This site on a pyridoxamine 5'-phosphate oxidase family protein from Actinomycetota poses a problem of mixed chemistry. Nonpolar side chains lie among glutamates and aspartates, spread over helix, strands and loops, and a binder has to cover the greasy parts without leaving charged or polar groups buried and unpaired.

Target sequence: MTAPDQTPRTPRDDTGLDRSGLDDTGLEVLDVEACIARLARTPIGRMAFVEDGRLTVLPVTYGWHEGGIVFRTLHGGKLSAAAHREEVAFEVDEWDADHHTGWSVLVRGTARVVTDWAEREELEQSGVVAWAKERWRDRWVRIEPDEITGRRIP

Starting minibinder, 75 residues: MERFTPTPEVNGRLRYARVTLTDRRTGETYAVVAMVDAQGRPLRMLFMSKLPAELRAELKRAGEEALRRYAAAAQ

The predicted pose of the binder on its target:
Amino acid sequence: MTAPDQTPRTPRDDTGLDRSGLDDTGLEVLDVEACIARLARTPIGRMAFVEDGRLTVLPVTYGWHEGGIVFRTLHGGKLSAAAHREEVAFEVDEWDADHHTGWSVLVRGTARVVTDWAEREELEQSGVVAWAKERWRDRWVRIEPDEITGRRIP
Amino acid sequence: MERFTPTPEVNGRLRYARVTLTDRRTGETYAVVAMVDAQGRPLRMLFMSKLPAELRAELKRAGEEALRRYAAAAQ
């Protein structure tokens, strides 16, 4: 080889990786658009949070609504992280064991209980699936994303 | 003089936007992403963990301003 590759690199995106598309382990890095599309179509995820000093993971059925993650909880939404507006992580994946392929998306953000009447009404009309159906007592929890990252096994 | 020339692209269905920001001095381009409302106004800029902190702040500000102008022009 007589010269190194001098091709200019393409724009950096908000993942911070060069346009190679692969991380250090060889997994394909999903851009944010691909991550959001997967969040929007995959109905089960896991919220990770700290409650009373203990790490907890809660599986939920959720929706992607107005740029955030929403789900219902019983008894007024008394999840500690949501009541205190704490940082949480949210993970969604799909896996095909037969073909050894799949993807995961990680969201870091802040959880809150939805208390505003107009926002609650909008969510009630959104069609987001809920596990509990005592509807006048349910509370909505919303995770506002701060960071969205994803990986795929090609 | 503004450092970046912005090109916003709003996805109204999924309520996010991508703003491509071209540095006028170097020609380098960056992309930032925001969650937006129905009018395209920025609600929250997403975290960009792989860039120096000062550059992240500049890109965040430039992206937010570009989206506000985009939304105002669409009225």

The structures and effects below come from computation and have not been verified by measurement. Each variant is made from the running best and compared with it. Initially that is the starting design, which the model cannot place reliably on the target.

## Variant 1: positions 16 and 44

Y to L at position 16 and R to K at position 44, both in binder strands, are together predicted to impair binding. Leucine gives up an aromatic ring, while lysine keeps the charge but offers fewer hydrogen bonds. Neither design has a dependable pose, so neither substitution can be singled out.

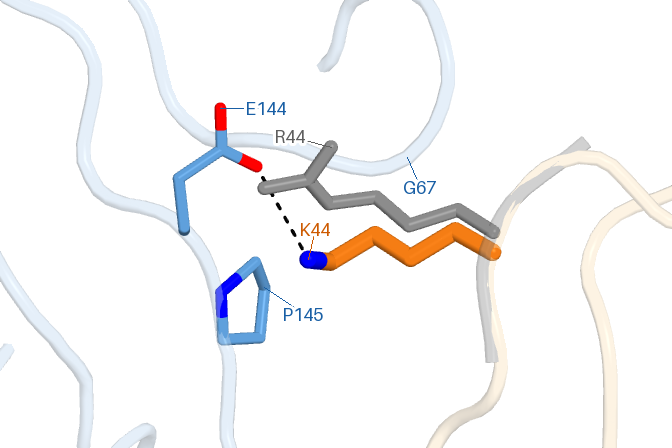
R to K at position 44 near target G67, E144 and P145, with the old binder laid onto the new pose, the old side chain gray, the new one orange and target residues blue. Only one of the repeated predictions is pictured each time, with dashes for its possible hydrogen bonds; the description keeps to bonds found in a majority of the models.

## Variant 2: position 16

Y to K at position 16 has a negative predicted effect. A flexible cation replaces a broad ring in the binder's second strand. Packing surface may be lost, but the binding mode stays uncertain.

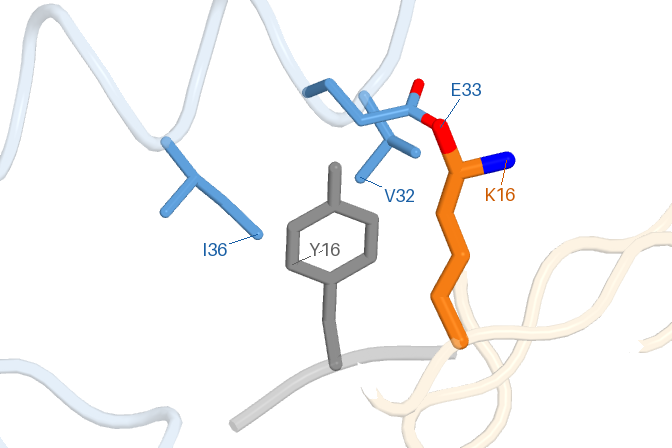
Y to K at position 16, with target V32, E33 and I36.

## Variant 3: position 14

With L to M at position 14, the modelled interaction gets weaker. This binder loop residue stays hydrophobic but loses its branch. There are no trustworthy contacts to explain the result.

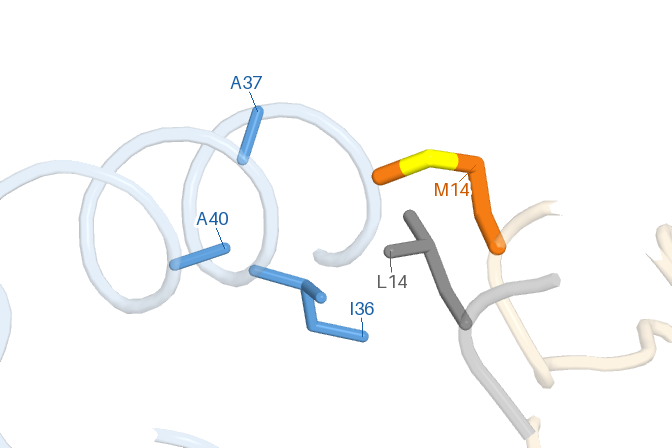
L to M at position 14, with target I36, A37 and A40.

## Variant 4: positions 31 and 44

A to M at position 31 combined with R to F at position 44 is predicted to be harmful. Two binder strands gain hydrophobic groups and a positive charge disappears, yet no clear docking arrangement emerges.

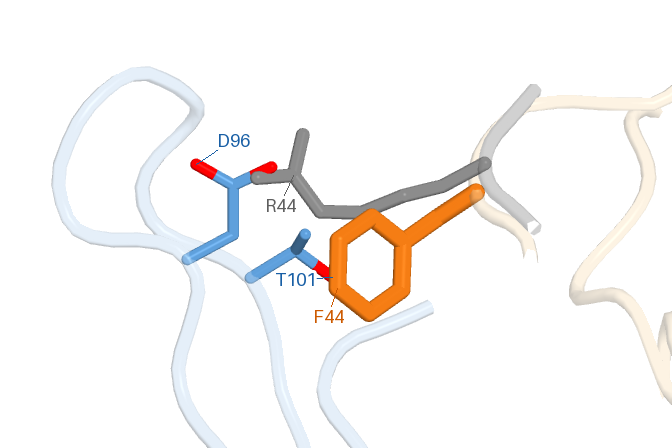
R to F at position 44 near target D96 and T101, with the old binder laid onto the new pose.

## Variant 5: position 14

L to E at position 14 is predicted to impair binding. A carboxylate could be unwelcome near an already acidic surface, although the unresolved pose leaves that a guess.

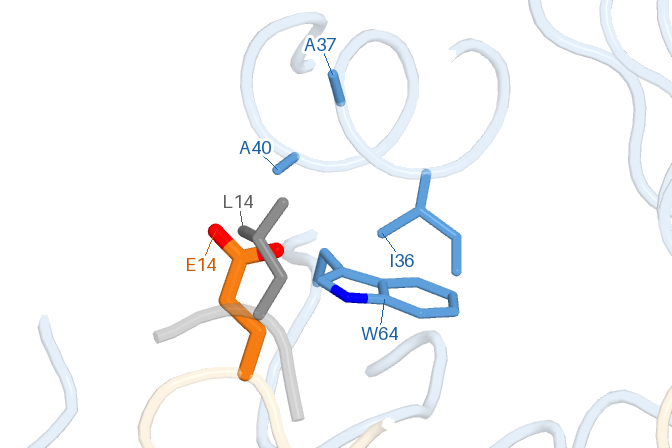
L to E at position 14, with target I36, A37, A40 and W64.

## Variant 6: position 14

For L to F at position 14, the predicted effect is negative. The binder's placement is still in doubt. Since methionine, glutamate and phenylalanine all trail leucine, its compact, branched shape may matter as well as its hydrophobicity.

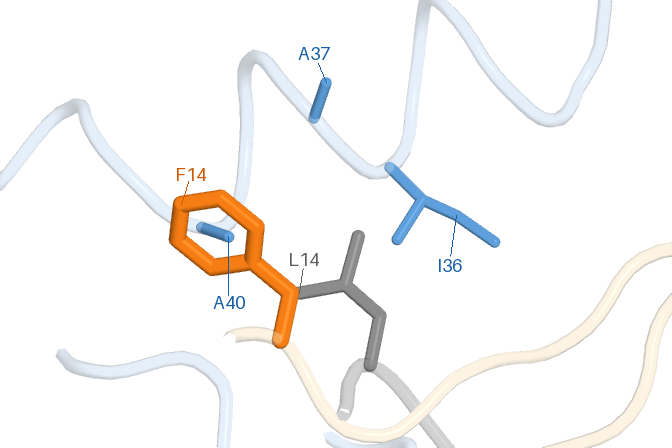
L to F at position 14, with target I36, A37 and A40.

## Variant 7: positions 35 and 47

M to Y at position 35 together with F to K at position 47 weakens the modelled interaction. The binder's third strand gains a ring, and a loop trades one for a charge. Without a credible pose, their contributions cannot be separated.

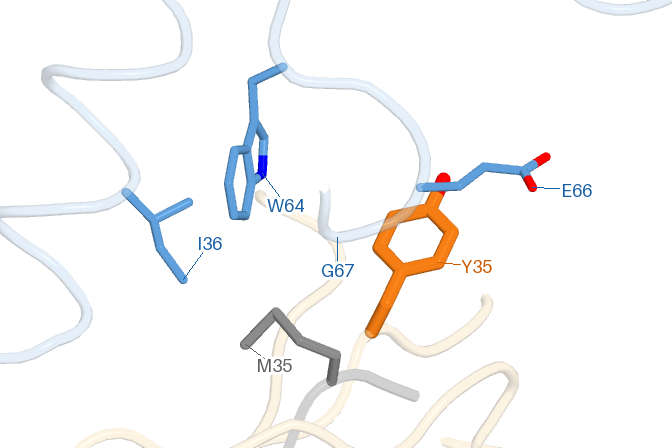
M to Y at position 35, with target I36, W64, E66 and G67.

## Variant 8: positions 44 and 46

R to Q at position 44 and L to R at position 46 are predicted to be harmful as a pair. In effect, a charge moves from the binder's fourth strand into the following loop, displacing a hydrophobic side chain. The complex remains too uncertain to interpret.

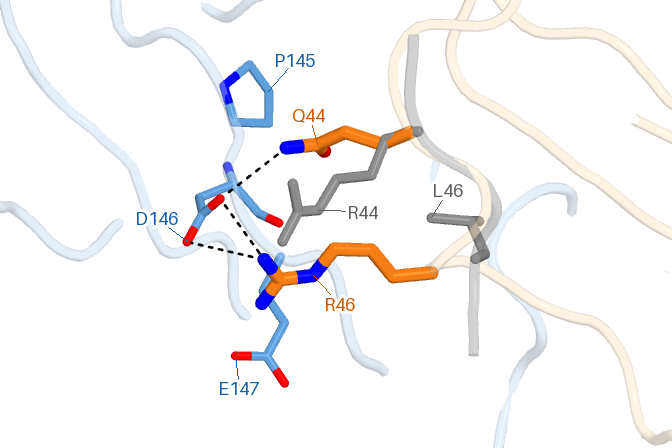
L to R at position 46 and R to Q at position 44 near target P145, D146 and E147, with the old binder laid onto the new pose.

## Variant 9: positions 16 and 31

The modelled interaction gets weaker with Y to H at position 16 and A to G at position 31. Both side chains shrink, and glycine can destabilize a strand, but again no firm pose supports an explanation. The starting design remains the running best.

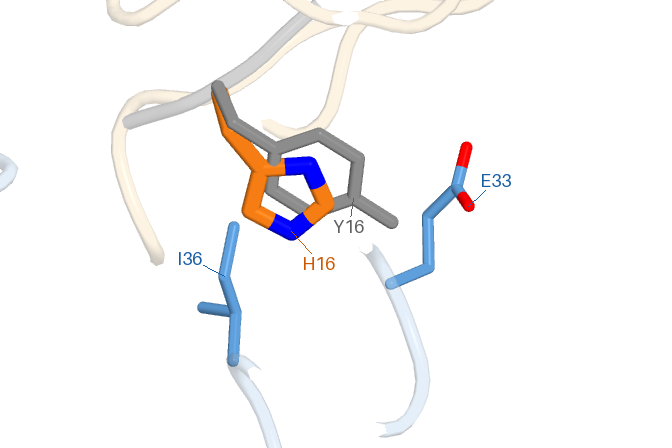
Y to H at position 16, with target E33 and I36.

## Variant 10: position 15

R to N at position 15 is predicted to improve binding greatly. The binder now takes up a defined pose, in which N15, in its second strand, hydrogen bonds to the backbone of target E66 and G67 and lies against both residues.

Arginine might seem the natural partner for a glutamate, but these bonds go to the main chain. Glycine leaves the target loop's backbone accessible, and a short amide probably fits there better than a long guanidinium side chain. This variant becomes the running best.

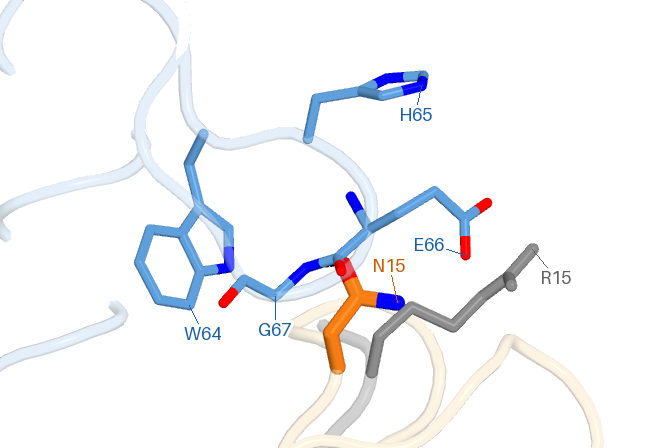
R to N at position 15, with target W64, H65, E66 and G67.

## Variant 11: position 44

R to V at position 44 has a strongly negative predicted effect. In the running best, binder R44 rests against target E144, hydrogen bonds to the backbone of P145 and forms a salt bridge with D146. Valine has neither the reach nor the polar groups for this, and the pose becomes unreliable. Arginine appears to anchor the binder to this acidic stretch.

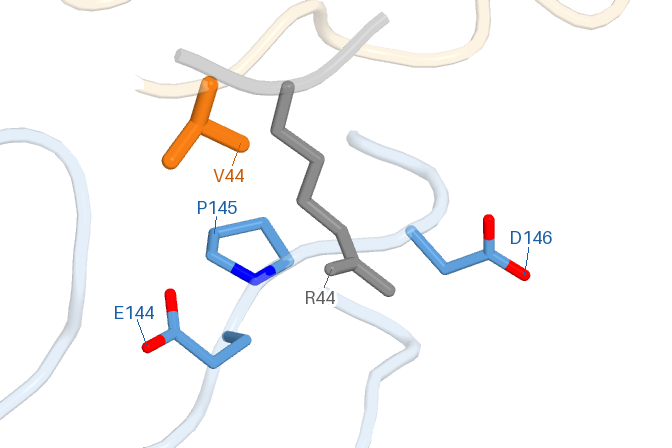
R to V at position 44, with target E144, P145 and D146.

## Variant 12: positions 7 and 17

T to R at position 7 with A to G at position 17 is predicted to be helpful. Neither binder strand position touches the target consistently, before or after. The pose shifts, and binder T29 loses a backbone-to-backbone hydrogen bond with target R12. These contacts do not explain the gain, and neither substitution is tested alone. Both carry forward in the running best.

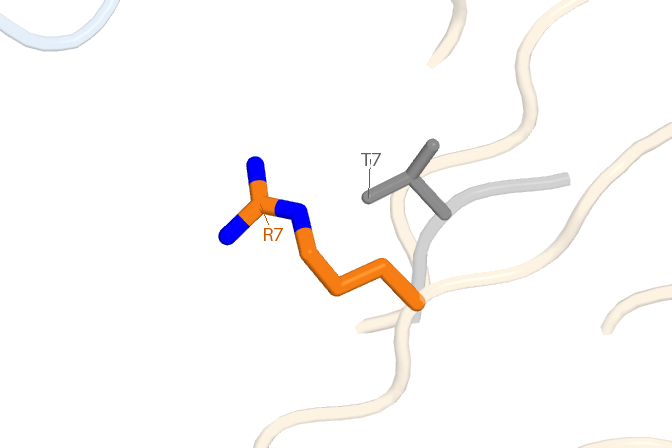
T to R at position 7, with no target residue close enough to be drawn.

## Variant 13: position 37

D to P at position 37 makes the modelled interaction much weaker. Binder D37, in a loop, only grazes target E66, yet with proline the model no longer settles on a pose. So slight a contact hardly accounts for this. Aspartate often stabilizes turns, so its role may be to shape the binder's own loop.

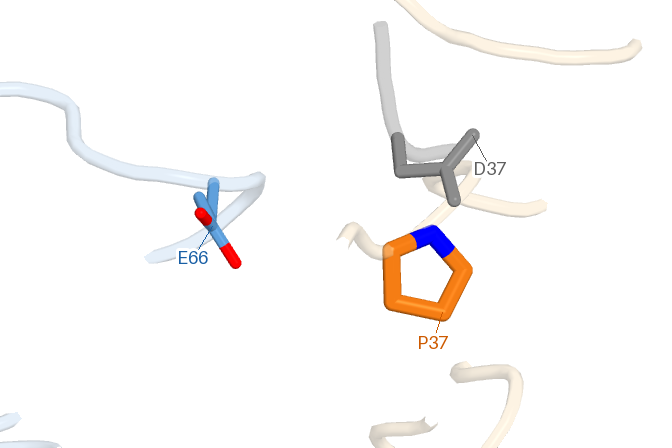
D to P at position 37, with target E66.

## Variant 14: positions 37 and 50

D to K at position 37 plus K to R at position 50 is predicted to impair binding severely. Binder K50, also in a loop, has no lasting target contact to lose. Lysine at 37 might be expected to attract target E66, but the well-defined pose disappears. This fits a structural role for D37, though the substitution at 50 may contribute.

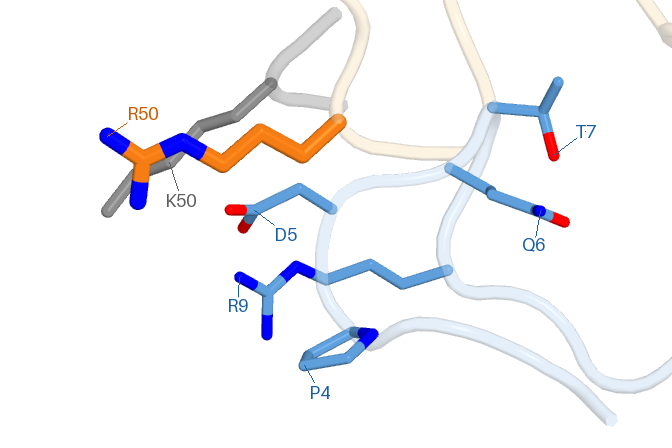
K to R at position 50 near target P4, D5, Q6, T7 and R9, with the variant laid onto the earlier design's pose.

## Variant 15: position 47

For F to K at position 47, the predicted effect is strongly positive. This binder loop residue keeps its backbone-to-backbone hydrogen bond with target D146 and now also packs against that residue. The pose adjusts, and binder L46 gains contact with target V32.

Lysine plausibly suits the acidic surroundings better than phenylalanine, although no salt bridge is modelled. The same substitution was part of variant 7, but there it came with tyrosine at 35 and without the substitutions adopted since. Here it joins the running best.

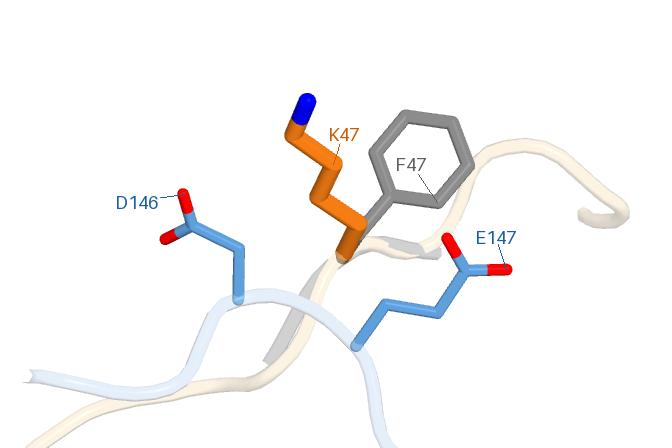
F to K at position 47, with target D146 and E147.

## Variant 16: position 14

L to M at position 14, now on the updated running best, is predicted to be very harmful. Like leucine, methionine packs against target I36 and A37 and makes a backbone hydrogen bond to W64. However, the pose shifts, and neighboring binder N15 loses its hydrogen bond to the E66 backbone. Leucine's shape may help hold N15 in place, consistent with the earlier replacements at 14.

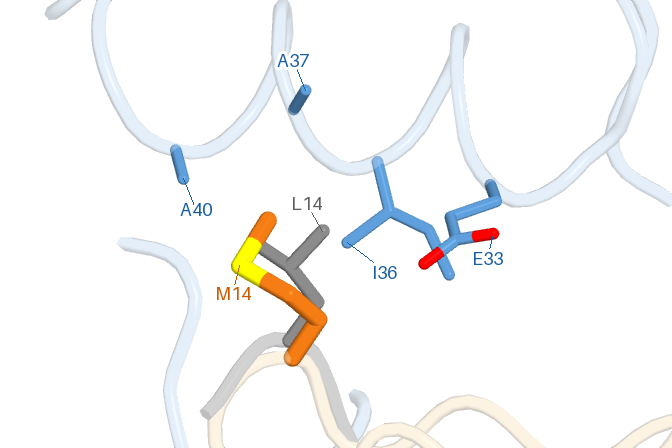
L to M at position 14, with target E33, I36, A37 and A40.

## What the target asks of a binder

The overall best is variant 15, which carries T to R at position 7, R to N at position 15, A to G at position 17 and F to K at position 47. It has a confidently modelled interface and is predicted to bind far better than the starting design.

Final sequence: MERFTPRPEVNGRLNYGRVTLTDRRTGETYAVVAMVDAQGRPLRMLKMSKLPAELRAELKRAGEEALRRYAAAAQ

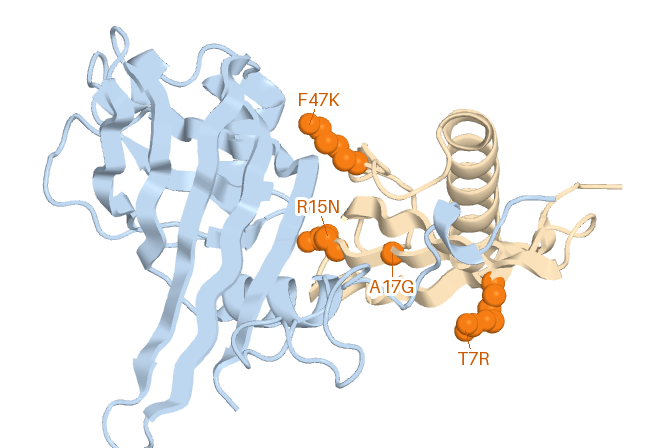
The whole final complex, with the target pale blue, the binder pale orange and side chains that differ from the start as orange spheres.

The predictions favor a hydrophobic center. Binder L14 covers target I36 and A37, Y16 lies against V32, E33 and I36, and V33 meets V32. Binder M35 packs against target I36, W64, G67 and I148, while L46 touches V32, P145, D146 and I148. Leucine is preferred at 14 over every alternative tried. The evidence for Y16, M35 and L46 is thinner, because they are replaced only in designs with uncertain poses, and V33 is untested.

Around that center, the predictions favor polar groups that reach the target's backbone and acids: a short amide at binder position 15 for E66 and G67, arginine at 44 for E144 through D146, and lysine at 47 beside D146. Binder N11, never varied, adds a hydrogen bond to target E33.

They argue against returning to arginine at 15 or phenylalanine at 47, placing a short nonpolar residue at 44, or altering L14 even conservatively. They also favor keeping binder D37, despite how little of the target it touches.